# Nanobody edits against an Enterococcus effector binding domain

The target was the effector binding domain of a bacterial transcription activator from Enterococcus. Its site combined helices, strands and loops, mixing hydrophobic and acidic side chains.

Target sequence: METIRFIRLPKCKAITSGYAYNEEPFQKNGKLELFDSFWSKLDQSRVDNWYSRDYLMYGREQDAMIWYYAVPDDFDQDVSPWEVVELEGGLYACAAANAGSFKDEQQVYGEIKKYIADSERFILDERENHYDLCTVMTPSDAAEALGYSQIEIMVPVRIAEPDSLKK

Starting nanobody: QVQLQESGGGLVQAGGSLRLSCAVSGITYGNYPAYWYRQAPGKQRELVAIIFNYMFIKYADSAKGRFTISRDNTKNTVYLQMDNLKPEDTAVYYCNAVRKGDSYWGQGTQVTVSS

Modelled complex:
Amino acid sequence: METIRFIRLPKCKAITSGYAYNEEPFQKNGKLELFDSFWSKLDQSRVDNWYSRDYLMYGREQDAMIWYYAVPDDFDQDVSPWEVVELEGGLYACAAANAGSFKDEQQVYGEIKKYIADSERFILDERENHYDLCTVMTPSDAAEALGYSQIEIMVPVRIAEPDSLKK
Amino acid sequence: QVQLQESGGGLVQAGGSLRLSCAVSGITYGNYPAYWYRQAPGKQRELVAIIFNYMFIKYADSAKGRFTISRDNTKNTVYLQMDNLKPEDTAVYYCNAVRKGDSYWGQGTQVTVSS
């Protein structure tokens, strides 16, 4: 079993793609393809780059992906046509997976979900805007050397009160 | 130079199974969106399945429950497992990968399902 870590994402300012409702959001000129190109270029110019700060979320109610790129609180650049929003943050149960292996991604995701389901201390956070997310953790030069990338699979959780765990 | 090459097509009886493979070269690592499309004679090309990662997999209604898209980026290959095949699944199947705004296509592989 992969080691599960608990990470708190802070409330922060972020640039967002908005929800991508079309079936082919990653095709040429699709919303997520355009956003990936945008934030990736912006990220290359930052000197404070020691954490991953793009978050790809699945909006459960929307049945659509949404991408966020976290920026400093004093960020003031024009990002049209994209929008700047405030992310609430939250507590996440996390583990790394090989981004190149769909089987590994599914296994790691399933292990996190099982851990939380069996837990007396944690429950899934099912509030609006608290969704499953992932982020690429491996810098591009390290990924080139390795021959694969690693992603952090992140499942939103809350600390359960003892009475709420007795189900 | 991104190149895609499909394989695994052929003739199969109805109710049978095939596994298509799409070998991708020129992308060395990471997740990239990949698709399977198909085109039957006299018809428009149609989407069959999409894979990006564990959170984003979609199937056309005609494929749901019978087809499974998957990938192994360590082999740089995208797969389509097709089960319980029907004559209406007869088509040329194309894989498609997207990288940095450019769309790349394979040459296609013929799937023929006999009754």

Numbering runs sequentially along each chain rather than following an antibody scheme. All structures and binding effects here were computed, not measured. Each design was built on and compared with the baseline, the best design up to that point.

## F52A and S103A

F52A in CDR2 with S103A in CDR3 was predicted to boost binding, and became the baseline. F52 had packed on target F26 and L56, whereas alanine reached only F26. Position 103 exchanged a hydrogen bond to target Q27 for packing on K28. Trimming the ring may have let CDR2 settle better, but neither edit was tested alone.

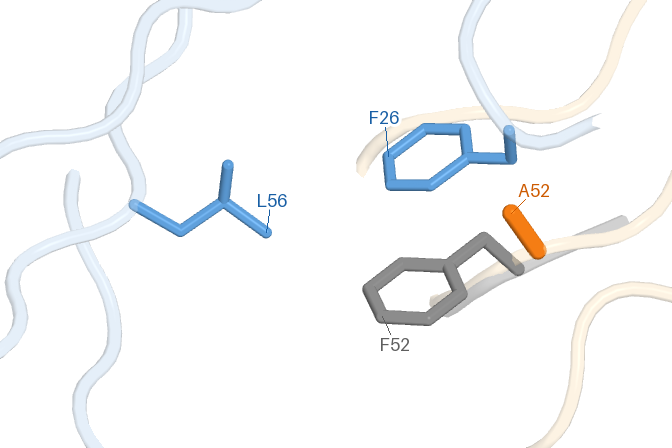
F52A beside target F26 and L56, with the old side chain gray, the new one orange and target residues blue. In every panel, a dashed line is a polar contact in that particular model; the text counts only contacts that most of the models share.

## G30S

With G30S in CDR1, the design ranked lower and was dropped. Glycine had only grazed target A99, G100 and S149. The serine variant could not be placed reliably, leaving no contacts to explain the loss.

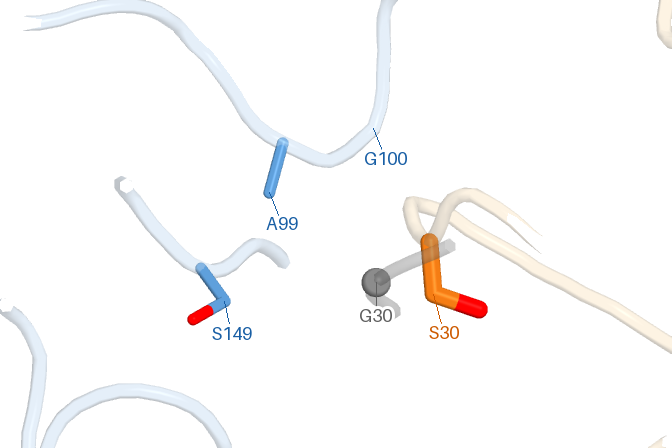
G30S near target A99, G100 and S149.

## Y35I, N53W, Y54F and M55L

Combining Y35I in CDR1 with N53W, Y54F and M55L in CDR2 strengthened the modelled interaction, and all four were kept. The pose shifted. N53 had scarcely met the target, but tryptophan packed on its F26, L56 and W67.

Positions 54 and 55 roughly traded places. F54 took over the target patch around M65, D132, L133 and C134 from M55. L55 lay against target F102, E105, Q106 and Y109, partly where Y54 had been. Both hydrogen-bonded to target E105 through their backbones.

I35 still packed on target Q27 but lacked the tyrosine's hydrogen bonds, and binder N31 and Y37 lost bonds to target E105 and E24, respectively. Better hydrophobic fit plausibly outweighed these losses, though no single edit can take the credit.

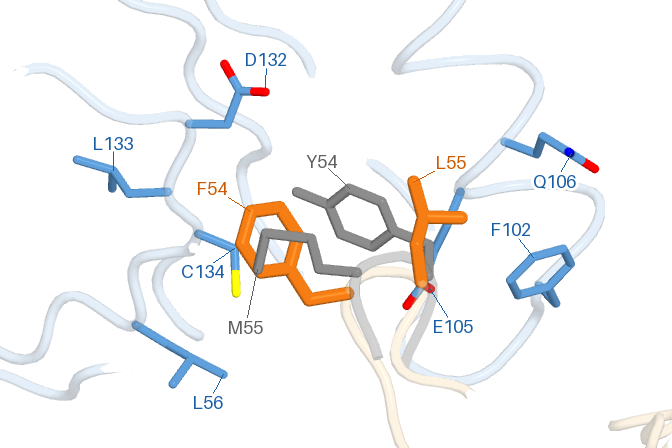
Y54F and M55L among target L56, F102, E105, Q106 and D132 to C134.

## F56L

F56L in CDR2 was far inferior by the score and was discarded. The phenylalanine had rested on target P25, F26 and M65, while leucine gave no dependable pose. Since both are hydrophobic, the ring's size and flat face probably mattered.

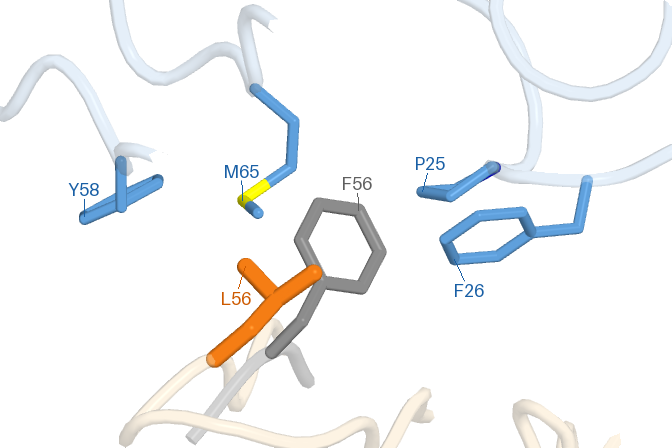
F56L near target P25, F26, Y58 and M65.

## Y29K, I50V, L55V and A103S

Together, Y29K, I50V, L55V and A103S were expected to hurt binding badly, so the baseline stood. Y29 had only brushed target G147 to S149, while I50 had packed on target F26, L55 on the helix bearing F102, and A103 on K28. Shortening two hydrophobic side chains may have loosened the fit, but the placement was too uncertain to tell.

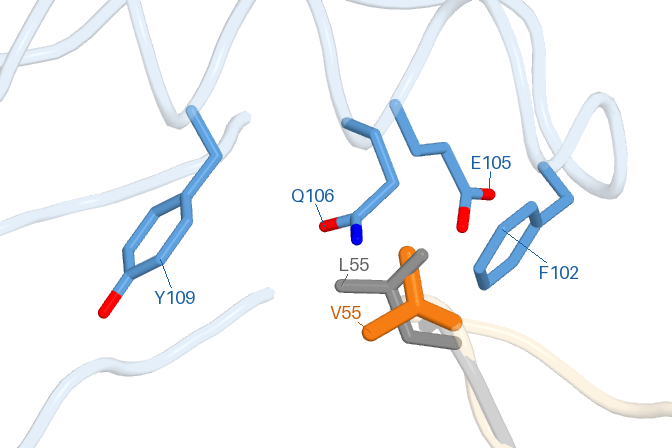
L55V beside target F102, E105, Q106 and Y109.

## F54L and K58G

The CDR2 pair F54L and K58G ranked far lower and was rejected. No trustworthy pose emerged. F54 had packed extensively on target L56, M65, D132 to C134 and I153, whereas K58 lay only at the fringe, near target N22 and E23. Losing the ring was the likelier cause, although glycine could also have loosened the backbone.

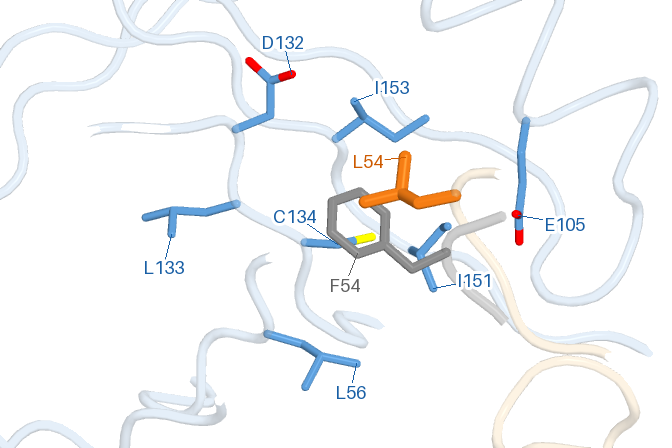
F54L among target L56, E105, D132 to C134, I151 and I153.

## G30S on the later baseline

This time G30S was predicted to boost binding, and it was carried forward. Where glycine had hardly touched target A99 and G100, serine packed on A99 and hydrogen-bonded to the backbone of target S149. Binder R99 also gained a salt bridge to target D36, and N73 packed on target Y148, although W53, F54 and V98 each lost some packing. The intervening four edits and their pose shift had presumably put the hydroxyl within reach of a partner.

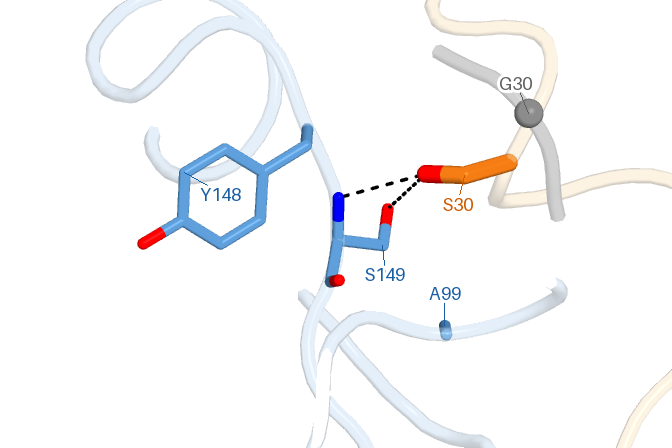
G30S beside target A99, Y148 and S149.

## T28N and G101F

The modelled interaction got weaker with T28N in CDR1 and G101F in CDR3, and neither was kept. N28 retained packing on target Y148 and bonded to S149, but lost threonine's contact with A143. F101 packed on target S40, K41 and Q44, while the backbone hydrogen bond to target S37 passed from G101 to binder K100. These largely polar neighbours may have offered little to an aromatic ring.

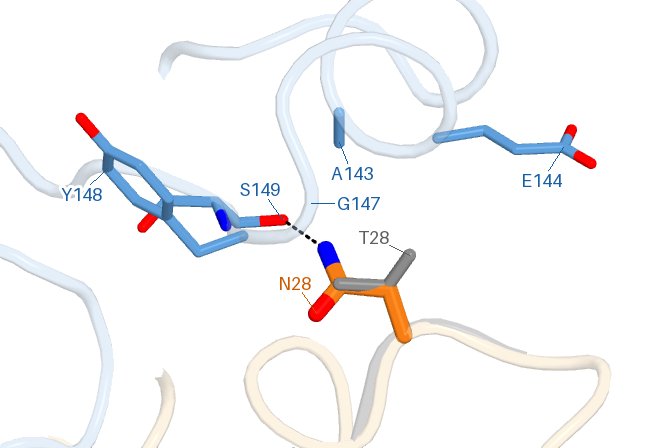
T28N near target A143, E144 and G147 to S149.

## G101K

On its own, G101K was inferior by the score and was set aside. The backbone hydrogen bond moved from target S37 to E33, and the lysine formed no salt bridge despite the acidic surroundings. Glycine's flexibility may have suited the loop's approach to this helix.

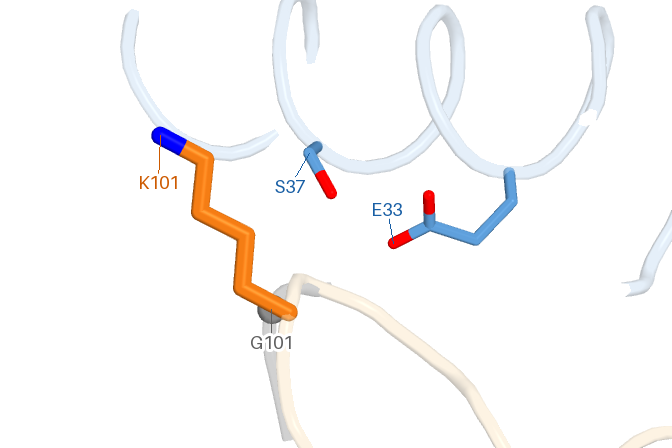
G101K near target E33 and S37.

## N31D, W53N, L55M and R99K

The set N31D, W53N, L55M and R99K was predicted to diminish binding sharply and was not adopted. The nanobody took a different pose. N31 had hydrogen-bonded to target S149, but aspartate sat near the like-charged target E105. N53 gave up tryptophan's packing on target F26 and A99, and M55 swung back toward target D132 to C134. K99 made no lasting contact where arginine had paired with target D36. Any of these could have contributed.

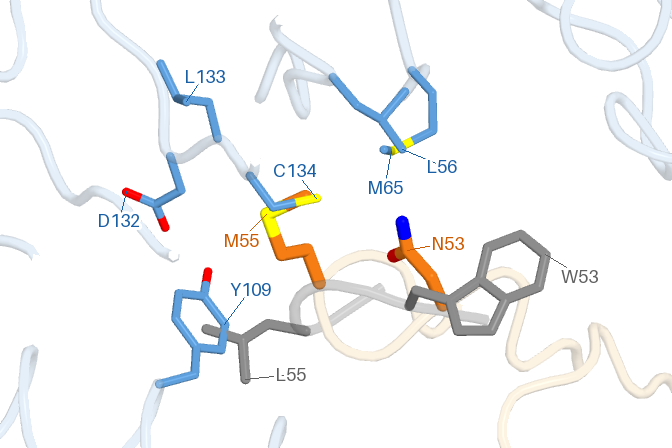
L55M and W53N near target L56, M65, Y109 and D132 to C134, with the old binder laid onto the new pose.

## A52Q

A52Q in CDR2 ranked far lower, leaving the baseline unchanged. Alanine had sat against target F26, and the glutamine variant found no convincing position. A longer, polar side chain probably fitted poorly against that ring.

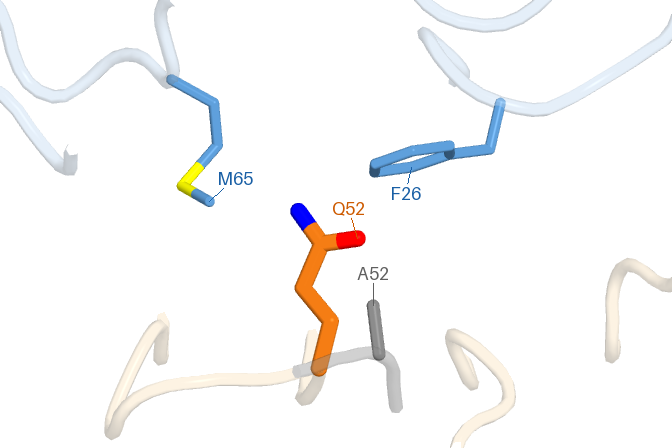
A52Q near target F26 and M65.

## L55V, F56W, V98T and A103M

L55V, F56W, V98T and A103M were jointly far inferior by the score and were dropped. V55 kept its backbone bond to target E105 but no longer packed on E105 or Y109. W56 retained the phenylalanine's contacts and added target Y58. T98 held target E33 but lost K28, which M103 picked up. Binder K58 gained a salt bridge to target D63, and K100 reached target D36 and W39. The shorter reach of V55 may have been costly, but the contacts did not explain so large a fall.

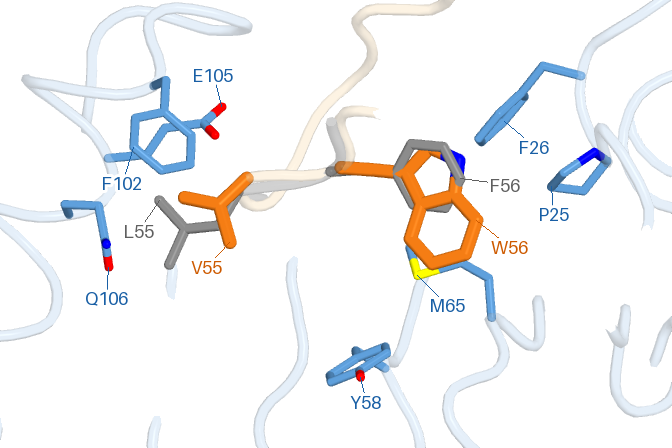
F56W and L55V among target P25, F26, Y58, M65, F102, E105 and Q106.

## A52I

A52I was expected to hurt binding greatly and was discarded. Alanine's contact with target F26 gave way to an unreliable pose. As hydrophobic isoleucine fared like polar glutamine, bulk seemed the shared problem. The starting design had accommodated phenylalanine here, so any crowding probably depended on the later pose and its neighbouring W53.

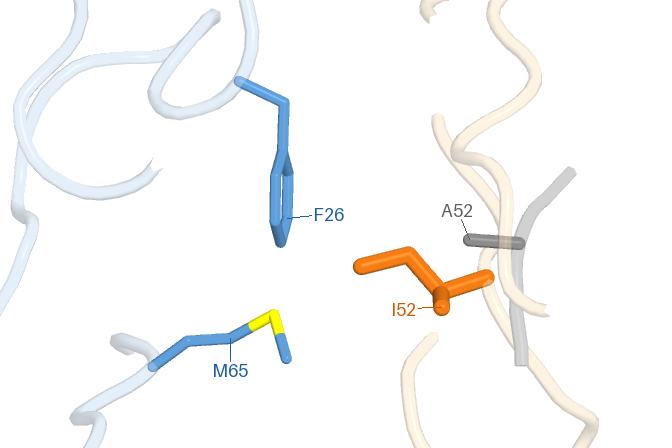
A52I near target F26 and M65.

## L55I

The modelled interaction weakened with L55I, so leucine stayed. Both isomers packed on target F102, E105, Q106 and Y109 and made the same backbone bond to E105. The contacts thus gave no explanation, though branching next to the backbone, as in valine, may have suited the loop less well.

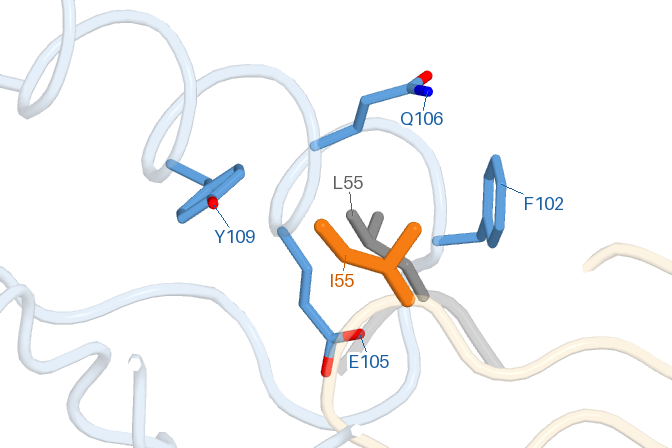
L55I beside target F102, E105, Q106 and Y109.

## S30R and G101A

S30R with G101A ranked far lower and was rejected. S30 had tucked against target A99 and bonded to the S149 backbone, while G101 had bonded to target S37. The variant's placement was uncertain. Arginine may have been too large for serine's niche, but the loss of glycine could also have mattered.

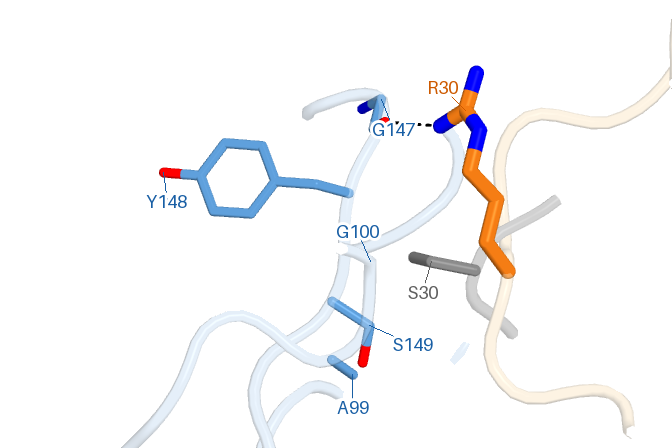
S30R near target A99, G100 and G147 to S149.

## The final design

The best design carried G30S, Y35I, F52A, N53W, Y54F, M55L and S103A. It ranked far higher than the start, with a moderately confident predicted interface.

Final nanobody: QVQLQESGGGLVQAGGSLRLSCAVSGITYSNYPAIWYRQAPGKQRELVAIIAWFLFIKYADSAKGRFTISRDNTKNTVYLQMDNLKPEDTAVYYCNAVRKGDAYWGQGTQVTVSS

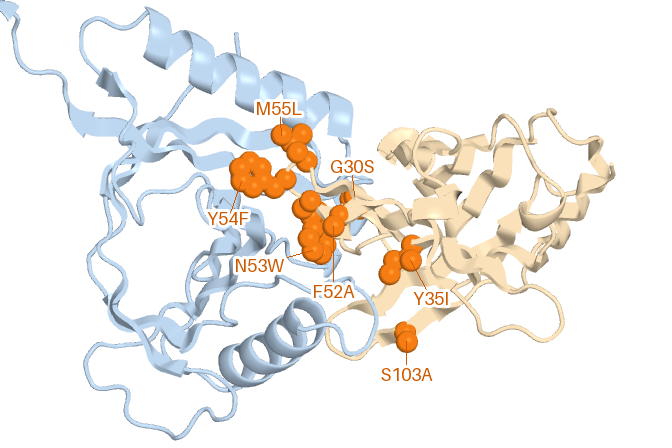
The final complex, with the target pale blue, the binder pale orange and side chains that differ from the start as orange spheres.

## What this target wants from a binder

The predictions favored a hydrophobic CDR2 as the core of the interface. In the final pose, that meant a small A52 and a broad W53 against target F26, an aromatic F54 on the patch around target M65, C134 and I153, L55 along the helix from target F102 to Y109, and an aromatic F56 over target P25, F26 and M65. The backbones of positions 54 and 55 bonded to target E105.

Around this core, they favored a small hydrogen-bonding S30 near target S149, once the pose allowed it, and a flexible G101 by target S37. Binder N31 and R99 supplied polar contacts to target S149 and D36, though neither was tested alone.

The predictions disfavored enlarging A52, replacing F56 with leucine, putting isoleucine at 55 and putting lysine at 101. Combined edits also cautioned, less firmly, against leucine at 54, valine at 55 and an acid at 31 near target E105.